A phenylalanine projects from a helix near the N-terminus of the target, a putative ubiquitin-conjugating enzyme E2 from Oxymonadida, at a site that also takes in neighbouring loops. The binder is a 70-residue, three-helix miniprotein. All structures here are computer models, and all outcomes are calculated from them rather than measured.

Target sequence: MTSQPVVVPRNFRLLDELQEGEKLVSDNRISFGAEGDDPLLHNWSAMLYGPENTRFVGRLYSVTIYCGDNYPKEPPTIQFTTKINLPCVDAQGRVIRDRVPLLKNWEYNNTIQKSLLALHEQMVLNKQLPQPAEGATY

Starting binder: SARGIIRRITPLIGLLALFGVPVSEEAKEFAEEMKKKKNISAEEEKRLKELEEELKEMLWEWYLEEARKQ

Computed backbone of the complex, before any changes:
């Protein structure tokens, strides 16, 4: 039901997150923003930068993010577009919620930004994993 | 930045329309013009900031009134 008043607090949270993404101008780990003209801000896209001193170095990883109607009570769902070898990412590029502690133990005050930084941390923790060809996609 | 404000105003106008809260035609036309414009002046950016705050206030007031009816 798109007319429900509960949508307003959710949307204010997502507008705040959109503004936070804009502040990442010089961040060398992540960037993100909303996609399309959907007033409910369901669909987002992001980039993750491969960390130095890892097998991911120098690569850009595109992801799509879905914030459902119950966000932020529920975590976002995240799917890589760029192929990546990580234990928390399945064969279709979907992030496995239970394998990322922040997503598994989601709290209302967690955000898209924190979710992306948790994935960046997974790259650092798995720095030696061989990776698919650079730029390959699912 | 001016682009960031425009990106936030767009869903605000859409959400207010969804709830039947009127937004002036002047405000809607201004937002559409700024979306197309390549260079946005400091004065135009200030007006965009003011519009964003007005839209947020309208939406928040609608929300509080709807909550009072519960």
């Amino acid at each position: 039901m798109t007319s429900q008043p509960v949508v307003v607090p959710r949307n204010f949270r997502l507008l705040d997150e959109l503004q936070e993404g804009e502040k990442l101008v010089s961040d060398n780990r992540i960037s993100f923003g909303a996609e399309g003209d959907d007033p409910l801000l369901h669909n987002w896209s992001a980039m993750l930068y491969g960390p130095e001193n890892t097998r991911f170095v120098g690569r850009l990883y595109s992801v799509t993010i879905y914030c459902g109607d119950n966000y932020p009570k529920e975590p976002p769902t995240i799917q890589f577009t760029t192929k990546i070898n990580l234990p928390c990412v399945d064969a279709q590029g979907r992030v496995i919620r239970d394998r990322v502690p922040l997503l598994k133990n989601w709290e209302y005050n967690n955000t898209i930004q924190k979710s992306l930084l948790a994935l960046h941390e997974q790259m650092v923790l798995n720095k030696q994993l061989p990776q698919p060809a650079e730029g390959a996609t699912y | 930045s001016a682009r960031g404000i425009i990106r936030r105003i767009t869903p605000l106008i859409g959400l207010l329309a969804l709830f039947g809260v009127p937004v002036s035609e002047e405000a809607k036309e201004f937002a559409e013009e700024m979306k197309k414009k390549k260079n946005i002046s400091a004065e135009e950016e200030k007006r965009l900031k003011e519009l964003e705050e007005e839209l947020k206030e309208m939406l928040w007031e609608w929300y509080l009134e709807e909550a009072r009816k519960q």

At the start, binder helix 1 lies along target Asn11, Leu15 and Glu22 and reaches the loop bearing Pro39 and Leu41. Helix 3 covers target Pro5, Val8, Pro9 and Phe12. Each step makes substitutions in the baseline, the best binder so far, and they carry forward only if they improve on it.

## Step 1

Q: What does G4K do to the strength of the complex?

A: It is predicted to weaken it greatly. Binder Gly4, in helix 1, only grazes target Glu22, and with lysine there is no reliable pose. A long side chain may not fit, despite the complementary charge.

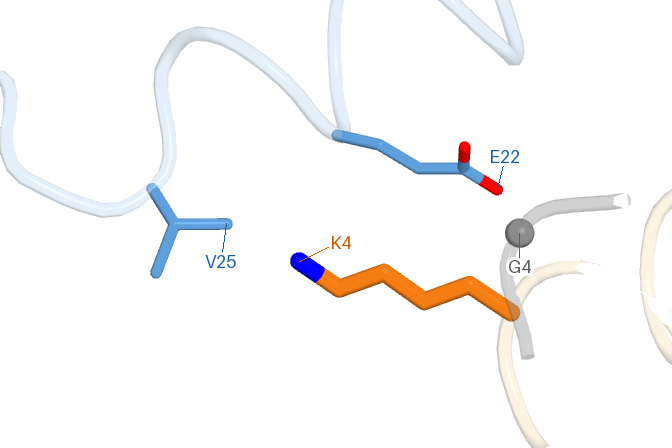
G4K near target Glu22 and Val25, with the old side chain gray, the new one orange and target residues blue. Throughout, dashed lines are the polar contacts of just the one model drawn; some don't hold up in repeat predictions, and the text doesn't count them.

## Step 2

Q: Does L18I/E33K/A42E outperform the baseline in binding the target?

A: Yes, by prediction, and it becomes the baseline. In helix 1, binder Leu18 hardly reaches target Ser3, whereas Ile18 rests on target Pro39. Binder positions 33 (helix 2) and 42 (helix 3) make no lasting contact before or after, and binder Arg7 loses its salt bridge to target Glu22. The new hydrophobic contact may help, but no substitution is tested alone.

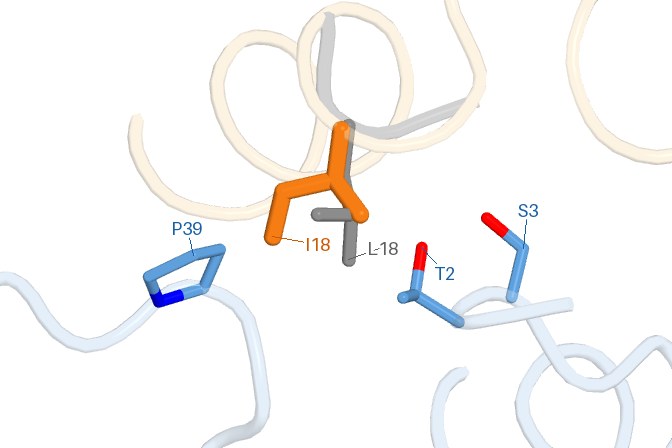
L18I with target Thr2, Ser3 and Pro39.

## Step 3

Q: Is Y63L better, worse or a tie?

A: Far worse, as modelled. Binder Tyr63, in helix 3, covers target Pro5, Val8 and Pro9. Leucine lets go of Pro9, and helix 1 loses contacts with target Ser3, Val7 and Leu15, suggesting that the smaller side chain unsettles the wider fit.

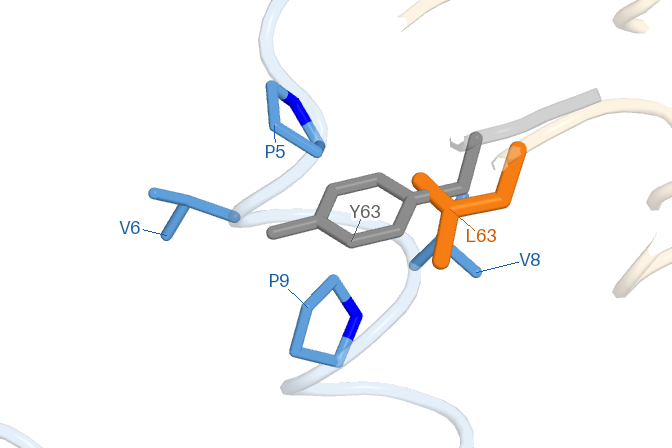
Y63L with target Pro5, Val6, Val8 and Pro9.

## Step 4

Q: Is R8K/F19I/Y63Q a weaker or stronger partner for the target?

A: Much weaker, the prediction suggests, with no dependable pose. In the baseline's helix 1, Arg8 lies across target Leu15, Leu18 and Gln19 and pairs with Glu22, while binder Phe19 meets target Ser3, Val7 and Val8. Lysine keeps the charge, but the rings at binder positions 19 and 63 go too, so the cause is unresolved.

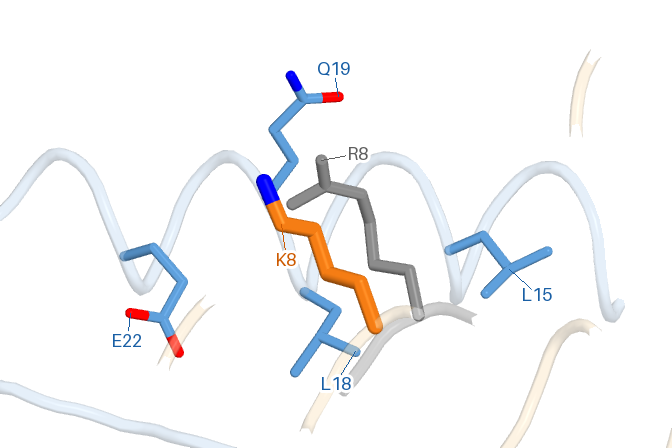
R8K with target Leu15, Leu18, Gln19 and Glu22.

## Step 5

Q: How does I13M alter the way the binder recognises the target?

A: Predicted recognition is essentially unchanged. Although binder position 13 is in helix 1, neither isoleucine nor methionine steadily touches the target.

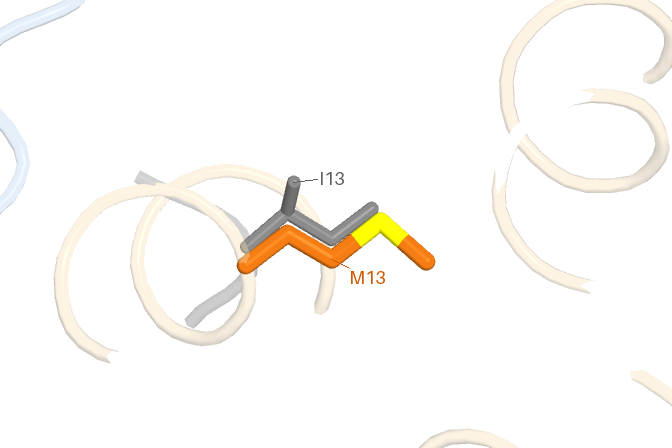
I13M, with no target residue near enough to draw.

## Step 6

Q: What does A17D/A31M/L64E do to the strength of the complex?

A: Nothing notable is predicted. These positions, in helices 1, 2 and 3 respectively, stay clear of the target. The pose shifts and contacts are traded: binder Trp60 gains target Pro9, for example, while binder Phe19 loses target Ser3.

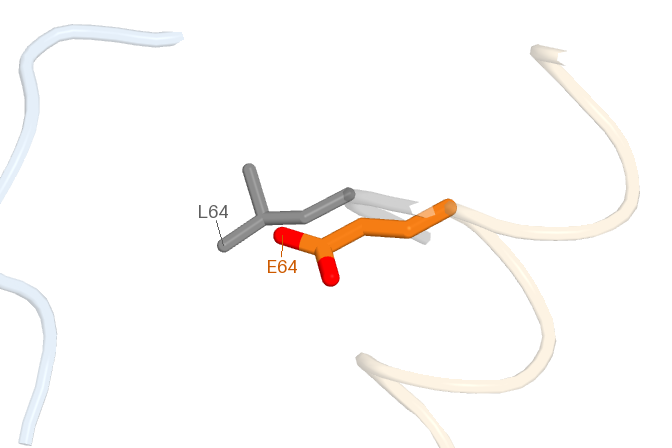
L64E, with no target residue near enough to draw.

## Step 7

Q: Does R8Q/W62M/Y63M outperform the baseline?

A: No, it is predicted to underperform badly, and its placement is uncertain. Glutamine cannot form a salt bridge with target Glu22, and methionines replace the helix 3 rings that cover target Pro5 and Val8. Either kind of loss could matter.

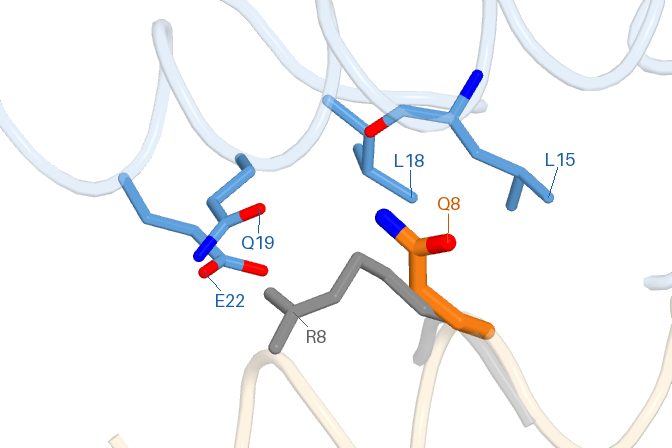
R8Q laid onto the earlier design's pose, with target Leu15, Leu18, Gln19 and Glu22.

## Step 8

Q: Which tag fits R8I/L59W/Y63F: better, worse or tie?

A: Worse by a wide computed margin, without a trustworthy pose. Isoleucine offers target Glu22 no charge, and binder position 63 loses its hydroxyl. Tryptophan may also crowd the spot where binder Leu59, in helix 3, meets target Val8 and Phe12.

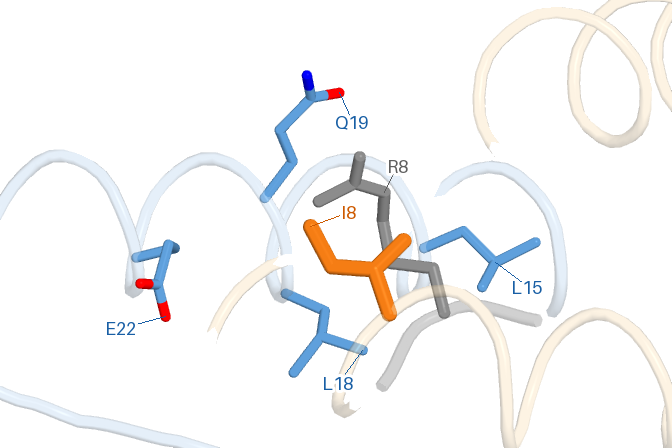
R8I with target Leu15, Leu18, Gln19 and Glu22.

## Step 9

Q: Is K56I a weaker or stronger partner?

A: Far weaker, it appears from the models. Both side chains at this helix 3 position touch target Phe12. Binder Arg7 regains its salt bridge to target Glu22, and binder Leu15 loses target Val7. These contacts do not explain so large a drop.

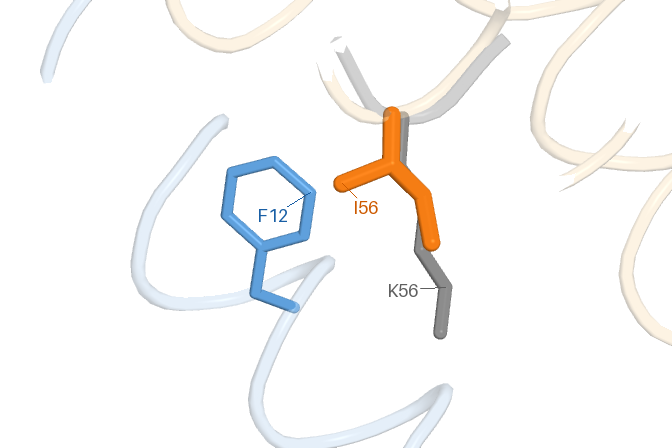
K56I with target Phe12.

## Step 10

Q: How does L12Q/L15F/F19L alter recognition?

A: Modelled recognition worsens sharply, and no clear pose emerges. In the baseline's helix 1, Leu12 touches target Leu15, and binder Leu15 touches target Val7 and Asn11. Adding polarity at the first and bulk at the second, while shrinking binder Phe19, plausibly spoils a fitted hydrophobic face.

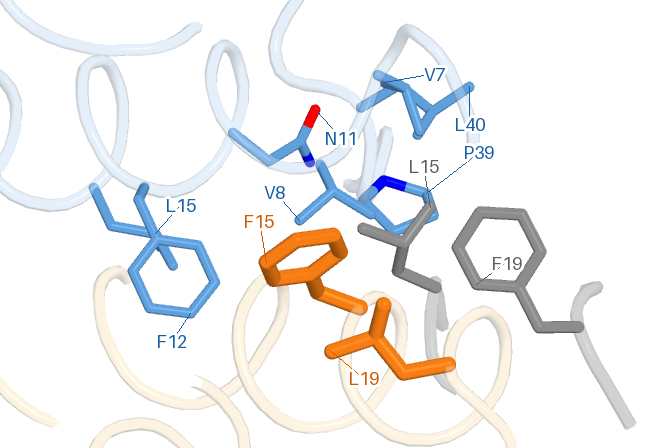
L15F/F19L with target residues including Val7, Val8, Asn11 and Pro39.

## Step 11

Q: What does K56R/L59I/Y63E do to the strength of the complex?

A: It is expected to weaken it severely. The original helix 3 residues together cover target Pro5, Val8, Pro9 and Phe12. The variant cannot be placed reliably, so contacts cannot show which substitution is responsible.

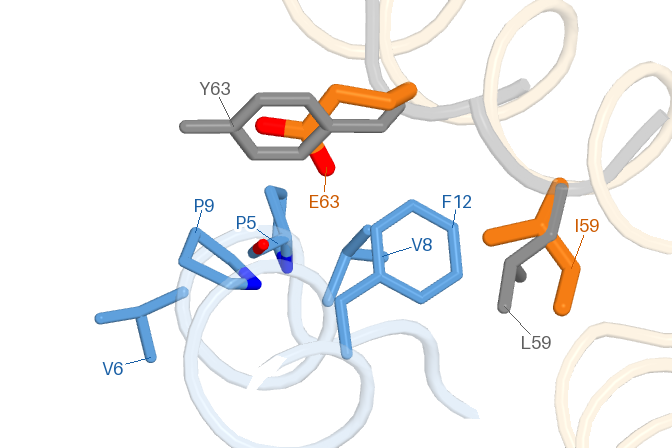
L59I/Y63E with target Pro5, Val6, Val8, Pro9 and Phe12.

## Step 12

Q: Does P11N/F19Q/W60M outperform the baseline?

A: No, predicted binding falls far short, with no settled pose. Binder Pro11, in helix 1, sits against target Pro39 and Leu41, and binder Trp60, in helix 3, against target Phe12. Amides at positions 11 and 19 probably suit their nonpolar surroundings poorly, and methionine lacks tryptophan's broad face.

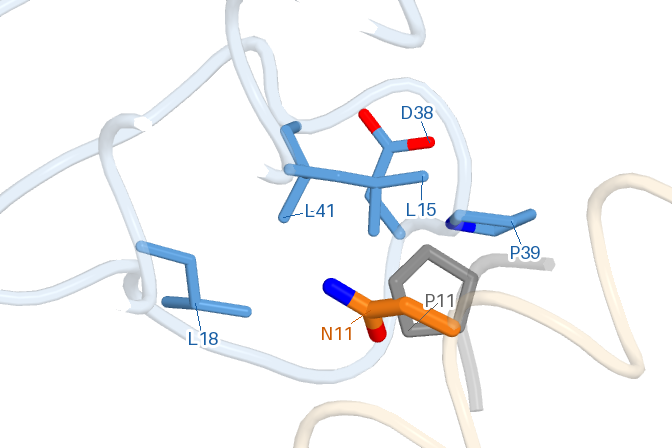
P11N with target Leu15, Leu18, Pro39 and Leu41.

## Step 13

Q: Is P11I better, worse or a tie?

A: Far better, as computed, and it becomes the baseline. Binder Ile11 keeps proline's contacts with target Pro39 and Leu41 and adds target Leu15. It probably fills this hydrophobic patch more fully, and it restores a backbone NH to the helix.

The pose shifts as well. Binder Arg7 now lies against target Ala34 and hydrogen-bonds to the backbone of Ala34 and Gly36, while helix 1 withdraws from target Ser3 and Val7.

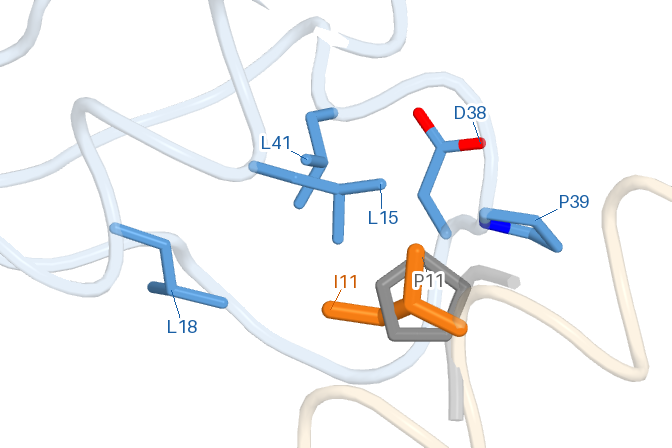
P11I with target Leu15, Leu18, Pro39 and Leu41.

## Step 14

Q: Is R8A a weaker or stronger partner?

A: Much weaker, by prediction. Binder Arg8 lies against target Leu15 and Gln19 and forms a salt bridge with Glu22; alanine merely brushes that leucine. Binder Tyr63 also loses its hold on target Asn11 and Phe12, and new contacts with target Val7 and Val8 do not compensate. This lone substitution points to Arg8 as an anchor.

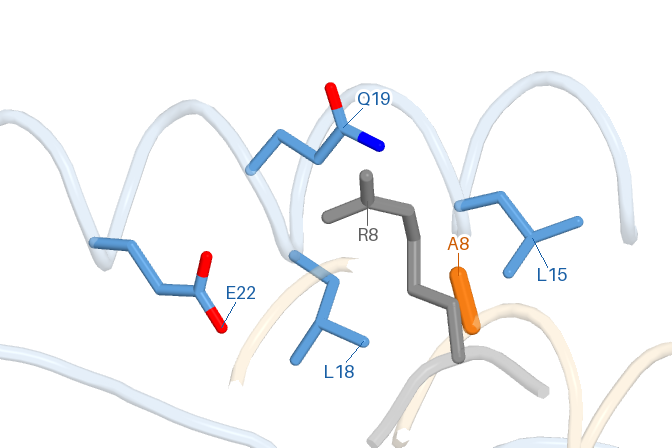
R8A with target Leu15, Leu18, Gln19 and Glu22.

## Step 15

Q: How does R8Q/L12W/F19S alter recognition?

A: Predicted recognition worsens greatly, leaving no credible pose. Binder Phe19 now only skims target Asn11, so the likelier causes are the lost charge opposite target Glu22 and tryptophan's bulk against target Leu15.

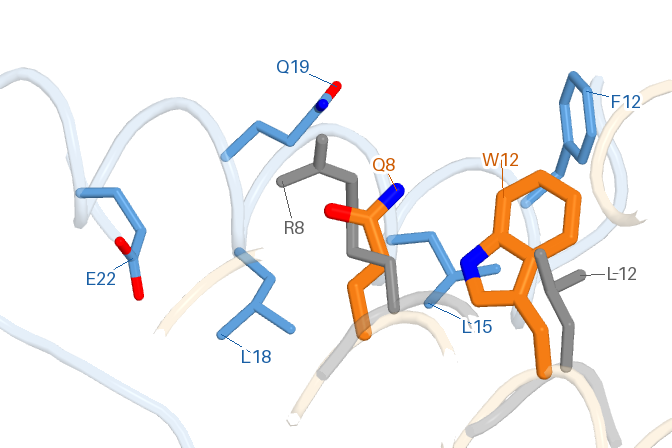
R8Q/L12W with target Phe12, Leu15, Leu18, Gln19 and Glu22.

## Step 16

Q: What does K56R do to the strength of the complex?

A: Nothing notable, as modelled, so lysine stays. Arginine keeps the contact with target Phe12 and adds a salt bridge to target Asp16. That pairing may barely repay the cost of displacing water from the charges.

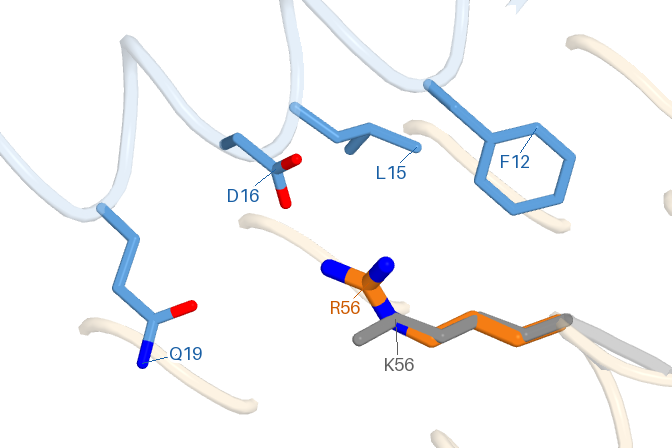
K56R with target Phe12, Leu15, Asp16 and Gln19.

## Step 17

Q: Does G4S/R8K/Y63F outperform the baseline?

A: No, its computed binding is far poorer. Binder Ser4 gains a hydrogen bond to target Glu22, but binder Lys8 trades arginine's packing and salt bridge for a hydrogen bond to target Gln19. Binder Phe63 lacks tyrosine's hydrogen bond to target Asn11 and moves from Phe12 towards Pro5 and Val8. The gains apparently cannot cover the losses.

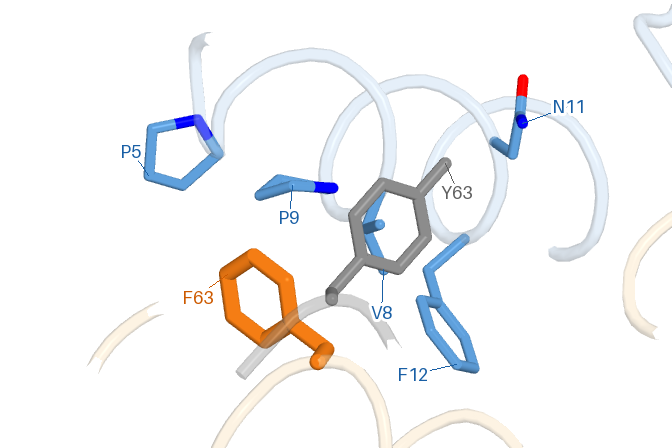
Y63F with target Pro5, Val8, Pro9, Asn11 and Phe12.

## Step 18

Q: Which tag fits Y63E: better, worse or tie?

A: A predicted tie, so tyrosine stays. Glutamate likewise touches target Pro9 and Phe12 and hydrogen-bonds to Asn11. In this pose, reach and a polar tip may count for more than a ring; the leucine of step 3, tested in the earlier pose, has no such tip.

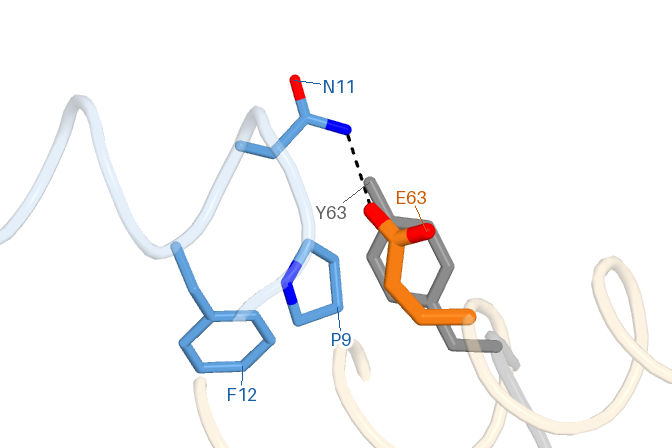
Y63E with target Pro9, Asn11 and Phe12.

## Step 19

Q: Is R8H/F19N/K56R a weaker or stronger partner?

A: Far weaker, the models suggest. Binder His8 touches target Leu18 and Gln19 but loses the Glu22 salt bridge, and binder Asn19 gives up phenylalanine's faint contact. Binder Arg56 again meets target Phe12 and Asp16. Since K56R alone is neutral, suspicion falls on the other substitutions, especially R8H.

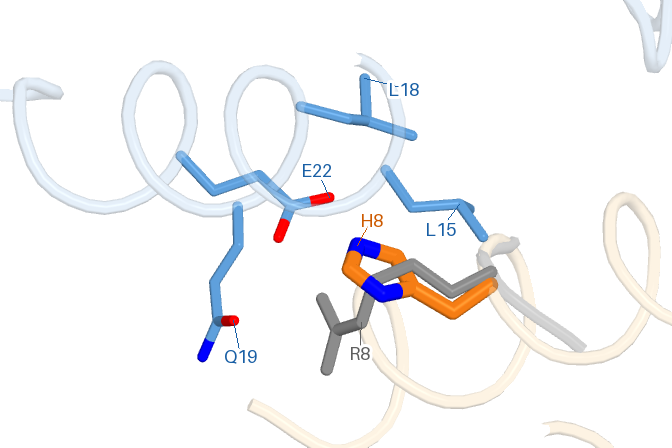
R8H with target Leu15, Leu18, Gln19 and Glu22.

## The resulting design

The best design carries P11I/L18I/E33K/A42E, from steps 2 and 13. Its interface is modelled with confidence, and it is predicted to bind far better than the start.

Final binder: SARGIIRRITILIGLLAIFGVPVSEEAKEFAEKMKKKKNISEEEEKRLKELEEELKEMLWEWYLEEARKQ

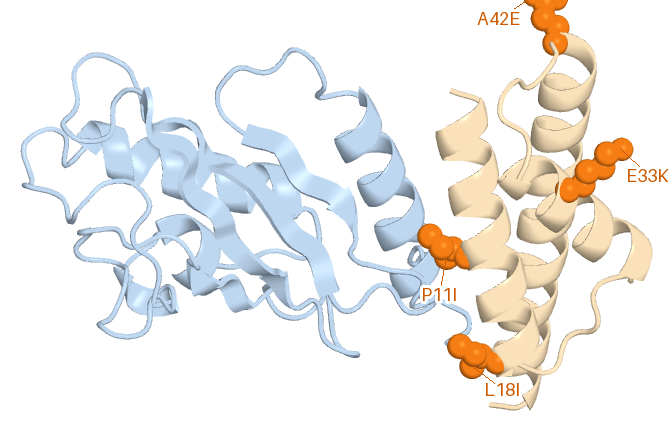
The whole final complex, with the target pale blue, the binder pale orange and side chains that differ from the start as orange spheres.

On binder helix 1, the predictions favor arginine at position 8, pairing with target Glu22, and isoleucine at 11, spanning target Leu15, Pro39 and Leu41. Binder Leu12, Leu15 and Ile18 continue this nonpolar face, while Arg7 hydrogen-bonds to the target backbone.

On helix 3, they favor surrounding target Phe12 with binder Leu59, Trp60 and a long, positive side chain at 56. Position 63 appears to need a residue that both packs and hydrogen-bonds to target Asn11, as tyrosine and glutamate do in the final pose.

They argue against lysine at binder position 4, isoleucine at 56, leucine at 63 and replacing Arg8. Polar or bulkier residues in the nonpolar face also look risky, although that evidence comes only from combined substitutions.